# Fitting a minibinder to the loops of GldH

The starting design is a 68-residue, three-helix minibinder modelled against GldH, a gliding motility lipoprotein from Flavobacterium.

Target: MKTIRVMAVLMLVVLSSCEQNQVYRKFEKNFKENRWQKTDVRTYEFEIVQGATQYNMDVHFAHVFGYQFPSVPLTVTIENPDKTTTIKKINLEVLDKEGKDNGDCAGDICDLYATVFEDASLPVGKYKVSVSQDFEGEYLPNILGFGIEVYANLD

Starting binder: RRRQRRRQRRRQQRRQRQPFSPEERALLAKMRELNRAYYEAFKNGNDVEELEKFIAELRAELRELRER

Modelled complex:
């Protein structure tokens, strides 16, 4: 009986936090010493249940204010429901030409969003996404979090 | 246009943060300077771990100032 009350409270909190067209969102802040190791491949799984609309995917890169590198190369690997693979090479433009942060900064934390794909027709089924950093050093420094968002065009 | 609308929505979710004092802004400026020194040290093959420590210390100092 008490577990039903707790579940109801959790359901209300989740519903109040969700965007109407959001399919999937995950954001992780578990980078030890704020380092993204080259061998640390981040993985995500989501499902498309409706094939009549178009979808968008962004990565979310949180970093220390005044980032030391103007750009960060990423490899996004997407396993489609039919088990074929789509590979997207993305260069995150963290700073502009004047050295100003392109992300949205609040104090010592900046949040940068970058498009992986937009307006895409995705087959119904399950998707697996892997993201690795291709920075030339052994680790990418001053990362505070990373994740992806997938959302539908419902207009 | 589409990117601007997504960015605006994300900013609205974050807009309630307190403004920073002159002291806090000075710490942010120092942090930017250390990160630029990091970039130069990295390009020259120099050790960067001490700079990482200094950046972490500045971030901790900023958080303490905002808790007062």
């Amino acid at each position: 009986m008490k577990t039903i009350r707790v579940m109801a409270v959790l359901m209300l909190v989740v519903l109040s936090s969700c965007e109407q067209n959001q399919v999937y969102r995950k954001f992780e802040k578990n980078f030890k010493e704020n380092r993204w190791q080259k061998t640390d491949v981040r993985t995500y799984e989501f499902e498309i249940v409706q094939g009549a609309t178009q979808y968008n995917m962004d990565v979310h890169f949180a970093h220390v204010f005044g980032y030391q590198f103007p750009s960060v190369p990423l490899t996004v690997t997407i396993e489609n429901p039919d088990k074929t693979t789509t590979i997207k090479k993305i260069n995150l433009e963290v700073l502009d030409k004047e050295g100003k942060d392109n992300g949205d900064c609040a104090g010592d934390i900046c949040d940068l969003y970058a498009t992986v794909f937009e307006d895409a027709s995705l087959p119904v089924g399950k998707y697996k996404v892997s993201v690795s950093q291709d920075f030339e050093g052994e680790y990418l420094p001053n990362i505070l979090g990373f994740g992806i968002e997938v959302y539908a065009n419902l207009d | 246009r589409r990117r601007q609308r997504r960015r605006q929505r994300r900013r609205q979710q974050r807009r309630q943060r307190q403004p920073f004092s002159p002291e806090e802004r000075a710490l942010l400026a120092k942090m930017r300077e250390l990160n630029r020194a990091y970039y130069e040290a990295f390009k020259n093959g120099n050790d960067v771990e001490e700079l990482e420590k200094f950046i972490a210390e500045l971030r901790a100092e900023l958080r303490e100032l905002r808790e007062r």

The binder's arginine-rich helix 1 reaches acidic target residues such as D58 and D111. Helix 2 lies along the target's F65–F69 loop, while helix 3 meets target R35 and D108. All structures and outcomes here are model predictions, with no experiment behind them.

Each round mutates the binder and compares it with the baseline, the best design so far. Mutations carry forward only when a variant becomes the baseline.

## Helix 2 and its flanking loops

Q: Would R9L and N35V tighten or loosen the grip? R9 has no steady contact, while N35 hydrogen-bonds to target N142 and the backbone of F65 and G66.

A: Loosen it, the model predicts. V35 rests against target G66, Y67 and Q68, but its side chain cannot hydrogen-bond. That may matter, though R9L could also be responsible.

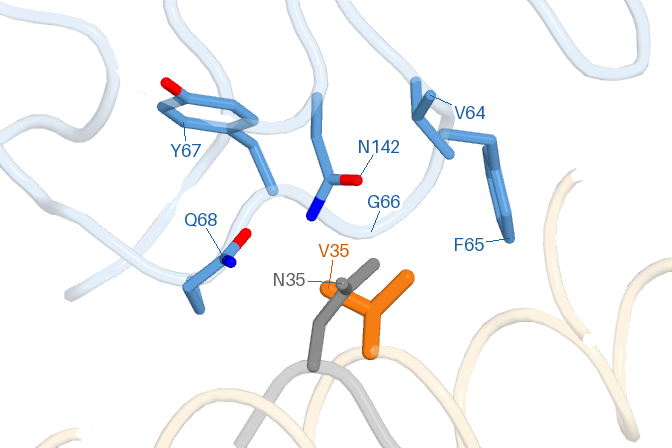
N35V beside target F65, G66, Q68 and N142, with the old side chain gray, the new one orange and target residues blue. Throughout, dashed lines are the polar contacts of just the one model drawn; the text goes by what most predictions agree on, which may be fewer bonds.

Q: Could R17M and F42L give a tighter hold? Loop residue R17 touches target A106, and F42, on helix 2, sits against target F69 and F135–G137.

A: No, a far looser predicted hold, with no reliable placement. Leucine may be a poor substitute for a flat ring among aromatic neighbors.

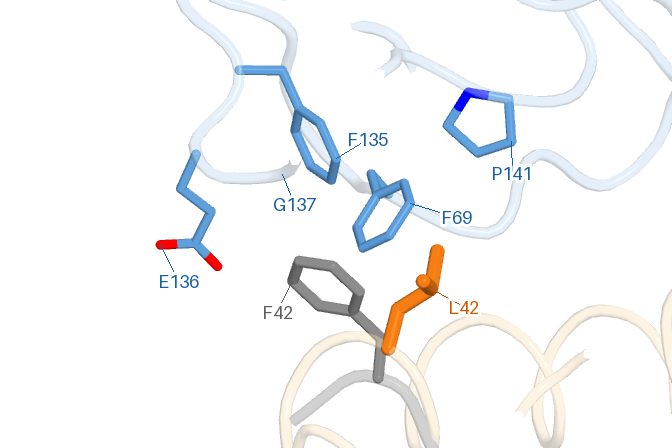
F42L, laid onto the earlier pose, near target F69 and F135.

Q: Does a variant with L28R and V48A bind more tightly or more loosely? L28, on helix 2, contacts target F65, G107 and D108; loop residue V48 grazes target Y139.

A: Much more loosely, by prediction, and its position is uncertain. Despite the nearby aspartate, a long, charged arginine may disrupt packing against F65.

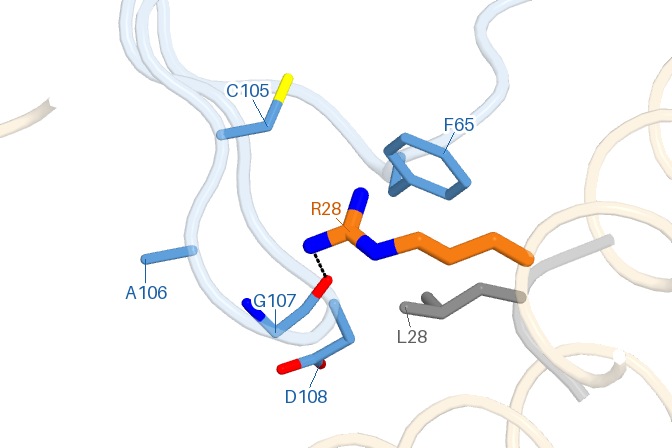
L28R near target F65, G107 and D108.

Q: Suppose R17W and V48W are present, at the loop positions beside target A106 and Y139 respectively. Is this a poorer binder?

A: Yes, a far poorer one is expected, with no convincing docking. Both positions have now fared badly with different replacements, but their light contacts do not explain why.

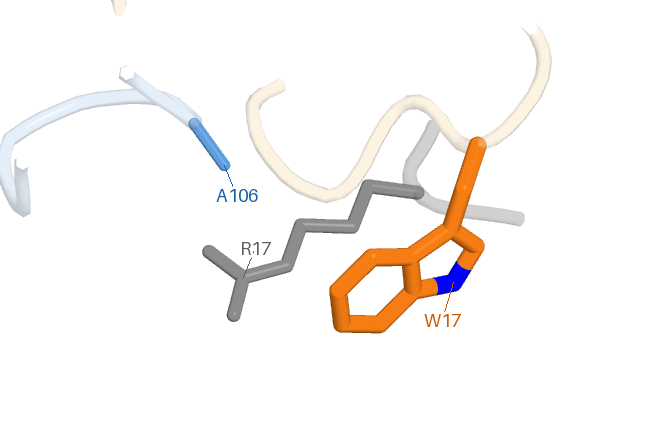
R17W, laid onto the earlier pose, beside target A106.

## The aromatic contacts

Q: How is binding affected by R6F and Y39F? R6, on helix 1, leans on target Y151, and Y39, on helix 2, on target Q68 and F69.

A: It isn't, really, in the prediction, so the baseline stays. F6 adds target E19 and E149, while F39 keeps its partners, suggesting that the tyrosine hydroxyl contributes little.

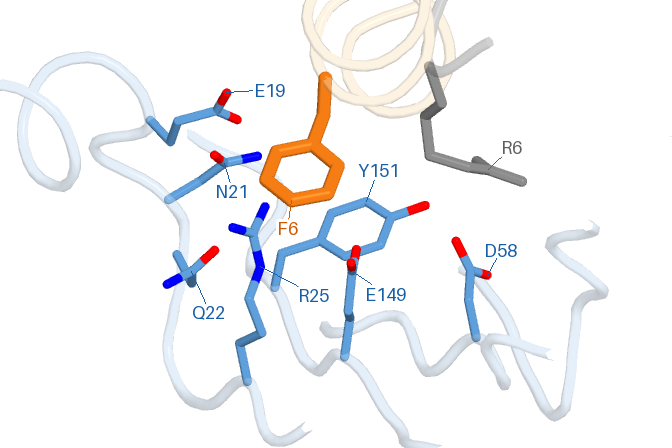
R6F near target E19, E149 and Y151.

Q: If N35F and F42H are made, does binding suffer? N35 bonds to the target's F65–G66 backbone, and F42 lies against target F69 and F135.

A: Yes, predicted binding suffers badly, and no dependable complex emerges. Phenylalanine may crowd the backbone, while histidine is smaller and more polar than the ring it replaces.

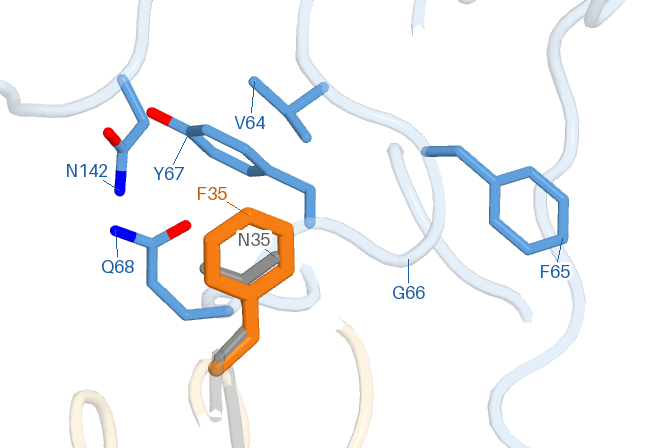
N35F beside target F65, G66 and Q68.

Q: Would Y38N and I55N tighten or loosen the grip? Y38, on helix 2, contacts target Q68, F69 and P141; I55, on helix 3, skims target V64 and N142.

A: Loosen it, according to the model. N55 stays marginal and N38 holds no steady contact, probably being too short to span the gap the ring fills.

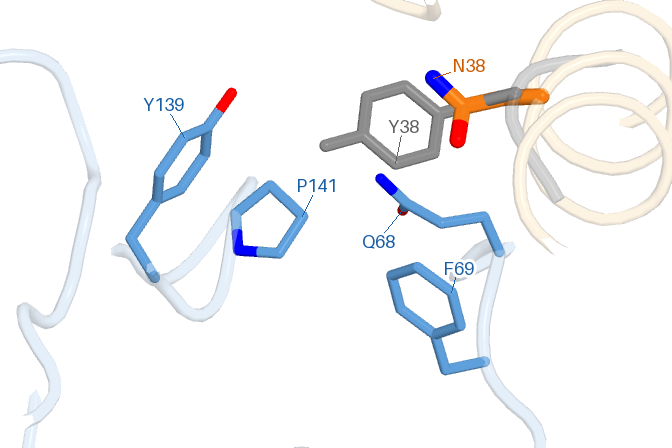
Y38N near target Q68, F69 and P141.

## Helix 3 and target D108

Q: Could E52A and R59K give a tighter hold? E52 pairs with target R35 and hydrogen-bonds to Y139. R59 forms a salt bridge with target D108 and lies across V64 and L144.

A: No, the computed hold is far looser, and the placement unreliable. Alanine cannot make E52's polar links, and lysine keeps the charge but lacks arginine's broad, flat tip. Either could matter.

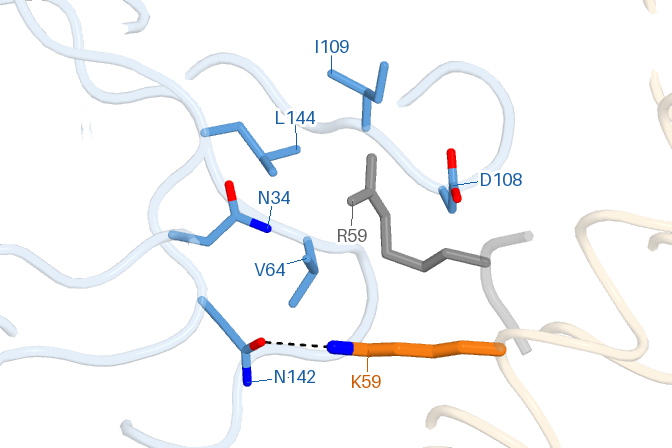
R59K near target V64, D108 and L144.

Q: Does the variant with Q13N and L62I bind more tightly or more loosely? Q13, on helix 1, has no lasting contact, and L62 touches target D108.

A: More tightly, the model says, making it the baseline. N13 stays free, I62 keeps D108, and binder R66 now reaches target G107. Helix 3 may settle better, although binder L28 and M31 each lose a contact.

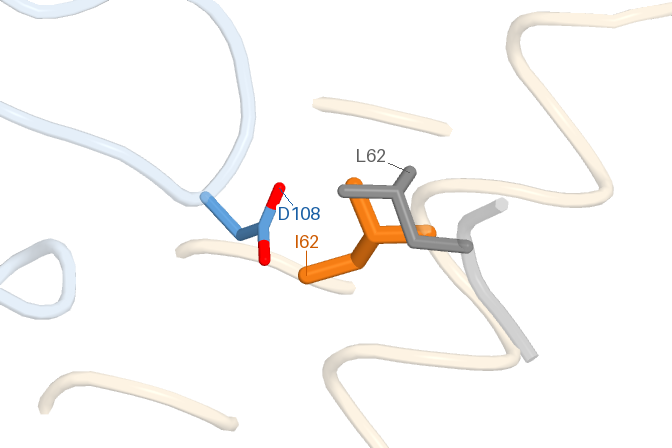
L62I beside target D108.

Q: Suppose F42L and R59F are present, replacing the ring beside target F69 and the arginine paired with target D108. Is this a poorer binder?

A: Yes, far poorer by prediction, with no trustworthy arrangement. Phenylalanine cannot form the salt bridge, and F42L again appears in a steep decline.

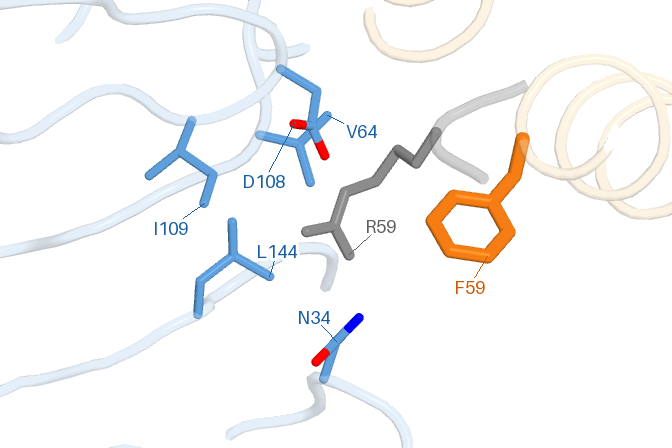
R59F, laid onto the earlier pose, near target V64, D108 and L144.

Q: How is binding affected by E24D and R59E? E24, on helix 2, brushes target G107, while R59 bridges to target D108.

A: Very negatively, in the model, which cannot place the binder with confidence. Putting a negative charge opposite D108 plausibly turns attraction into repulsion.

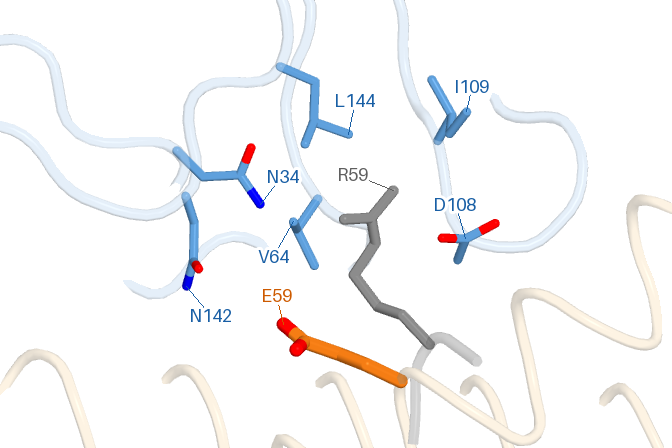
R59E, laid onto the earlier pose, near target D108 and V64.

## Helix 1 and the face of helix 2

Q: If R1M and Q16N are made, does binding suffer? The residues flank helix 1, and neither steadily touches the target.

A: No, predicted binding improves, and this becomes the baseline. Neither new residue engages the target, and binder R11 loses a salt bridge to target D104, so the contacts leave the gain unexplained.

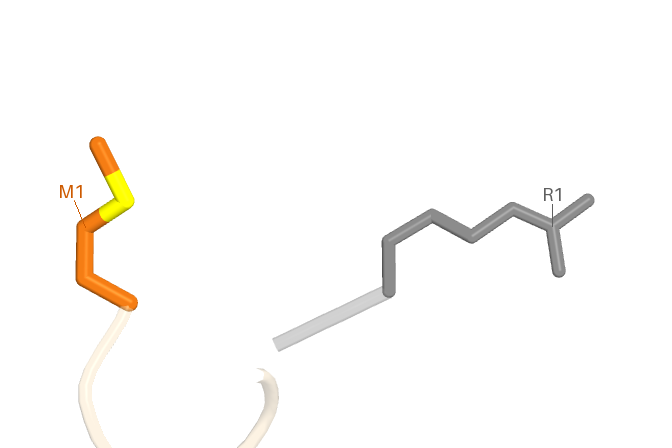
R1M, with the old binder laid onto the new pose and no target residue close enough to draw.

Q: Would N35V and E40V tighten or loosen the grip? N35 still bonds to the target's F65–G66 backbone, though no longer to N142, and E40 has no steady partner.

A: Tighten it, by prediction, and both join the baseline. V35 meets target G66, Y67 and Q68, V40 stays free, and binder I55 gains target V64. N35V accompanied a decline in the first round, so its companion mutation or the changed background probably matters.

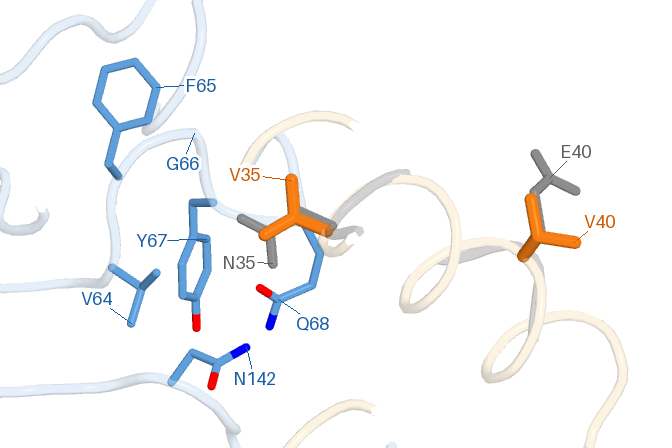
N35V and E40V, with target G66, Y67 and Q68 among the residues drawn.

Q: Could R10S and I55M give a tighter hold? R10 pairs with target D58 and touches Y113, while I55 sits against target V64 and N142.

A: No, a looser one is predicted. The binder shifts, S10 only grazes target D104, and M55 scarcely reaches its partners. Losing the salt bridge or isoleucine's compact fit could explain it.

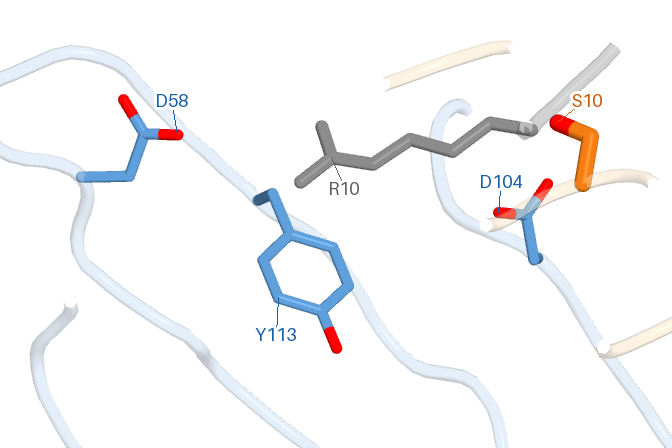
R10S near target D58, D104 and Y113.

Q: Does the variant with R6W and F42Y bind more tightly or more loosely? R6 now just skims target D58 and Y151, and F42 contacts target F69 and F135–G137.

A: More loosely, the model suggests. W6 leans on Y151, while Y42 leaves F69 and hydrogen-bonds to the target's Y139 backbone. The binder moves and its Y38 loses target Q68 and F69, so the new bond may come at the expense of packing.

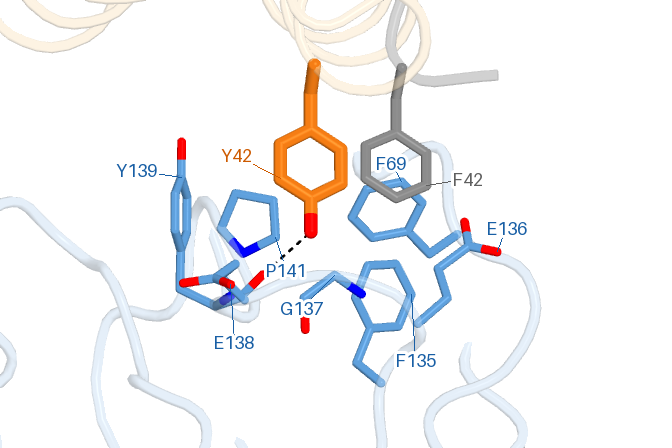
F42Y among target F69, F135, Y139 and P141.

## Around target D104–D108

Q: Suppose E24R and R66K are present. E24 grazes target G107, and R66, on helix 3, rests against it. Is this a poorer binder?

A: Yes, a much poorer one is predicted. R24 remains peripheral, K66 has no steady contact, and binder I62 also loses G107. The end of helix 3 may be less well anchored, though that seems a small change for such a drop.

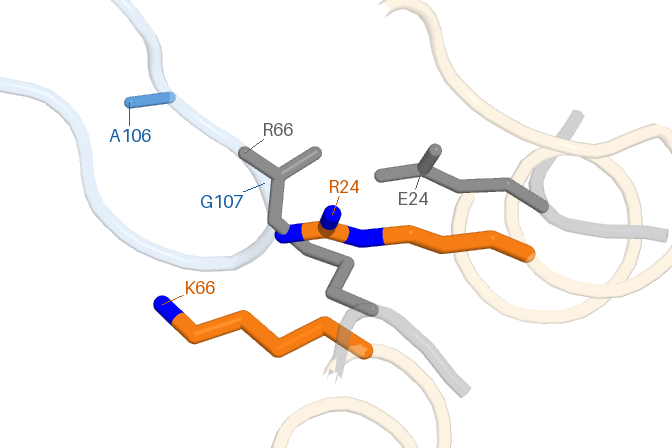
R66K and E24R near target A106 and G107.

Q: How is binding affected by R14I and R59K? R14, on helix 1, forms a salt bridge with target D104, as R59 does with D108.

A: Very negatively, by prediction, with no credible placement. Isoleucine cannot pair with D104, and this second decline with R59K hints that charge alone is insufficient at 59.

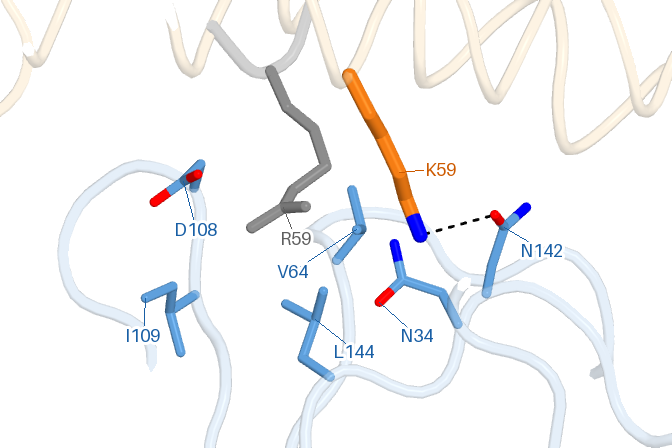
R59K beside target D108, V64 and L144.

## Along target V64–F69

Q: If M31L and Y39E are made, does binding suffer? On helix 2, M31 contacts target V64 and F65, and Y39 contacts target Q68 and F69.

A: No, computed binding improves, giving a new baseline. L31 adds target D108, and E39 keeps its neighbors while hydrogen-bonding to the Q68 backbone. The binder shifts, letting its Y38 bond to target Y139. These polar links may help, but neither mutation is tested alone.

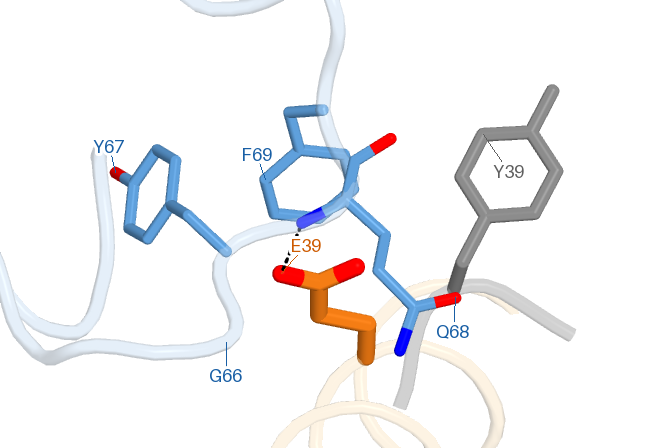
Y39E beside target Q68 and F69.

Q: Would R11E and Y38L tighten or loosen the grip? R11 has no steady contact, while Y38 bonds to target Y139 and touches P141 and N142.

A: Loosen it greatly, the model predicts. E11 stays free, L38 keeps only P141, and binder E39 and K43 lose their bonds to the target backbone. As with asparagine, removing the tyrosine may deprive helix 2 of a support.

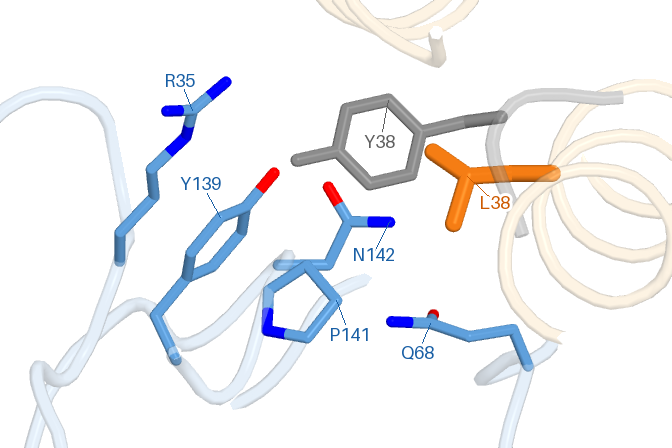
Y38L near target Y139, P141 and N142.

## What the predictions favor

The best design carries R1M, Q13N, Q16N, M31L, N35V, Y39E, E40V and L62I. It is predicted to bind far better than the start, with a confidently modelled interface.

Final binder: MRRQRRRQRRRQNRRNRQPFSPEERALLAKLRELVRAYEVAFKNGNDVEELEKFIAELRAEIRELRER

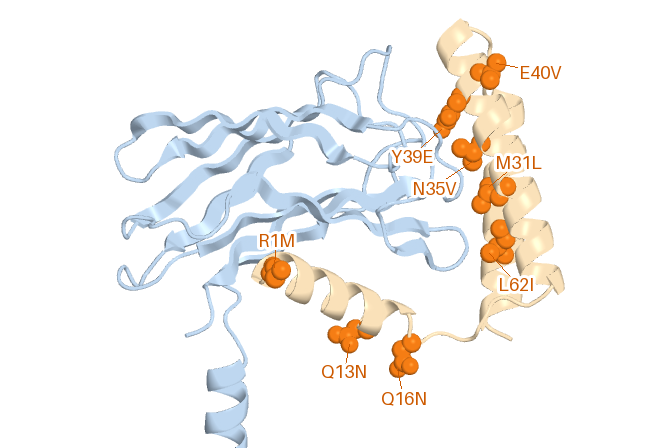
The final complex, with the target pale blue, the binder pale orange and side chains that differ from the start as orange spheres.

Because mutations come in pairs, each preference is an inference. On binder helix 2, the predictions favor leucines at 28 and 31 against target F65, tyrosine at 38 beside target Y139 and P141, and phenylalanine at 42 between target F69 and F135. Position 35 suits a compact residue, with valine's value depending on context. Position 39 needs no ring, and a glutamate there can reach the target backbone.

On helix 3, they favor arginine at 59, paired with target D108 and lying across V64 and L144. Binder I62, R63 and R66 surround the same loop, while E52 pairs with target R35.

The changes to avoid are replacing binder R59, even with lysine, shrinking Y38, swapping F42, and putting bulk at 35 or arginine at 28. Lightly engaged positions such as 17, 24 and 48 also deserve caution, since every variant that alters them is predicted to bind far worse.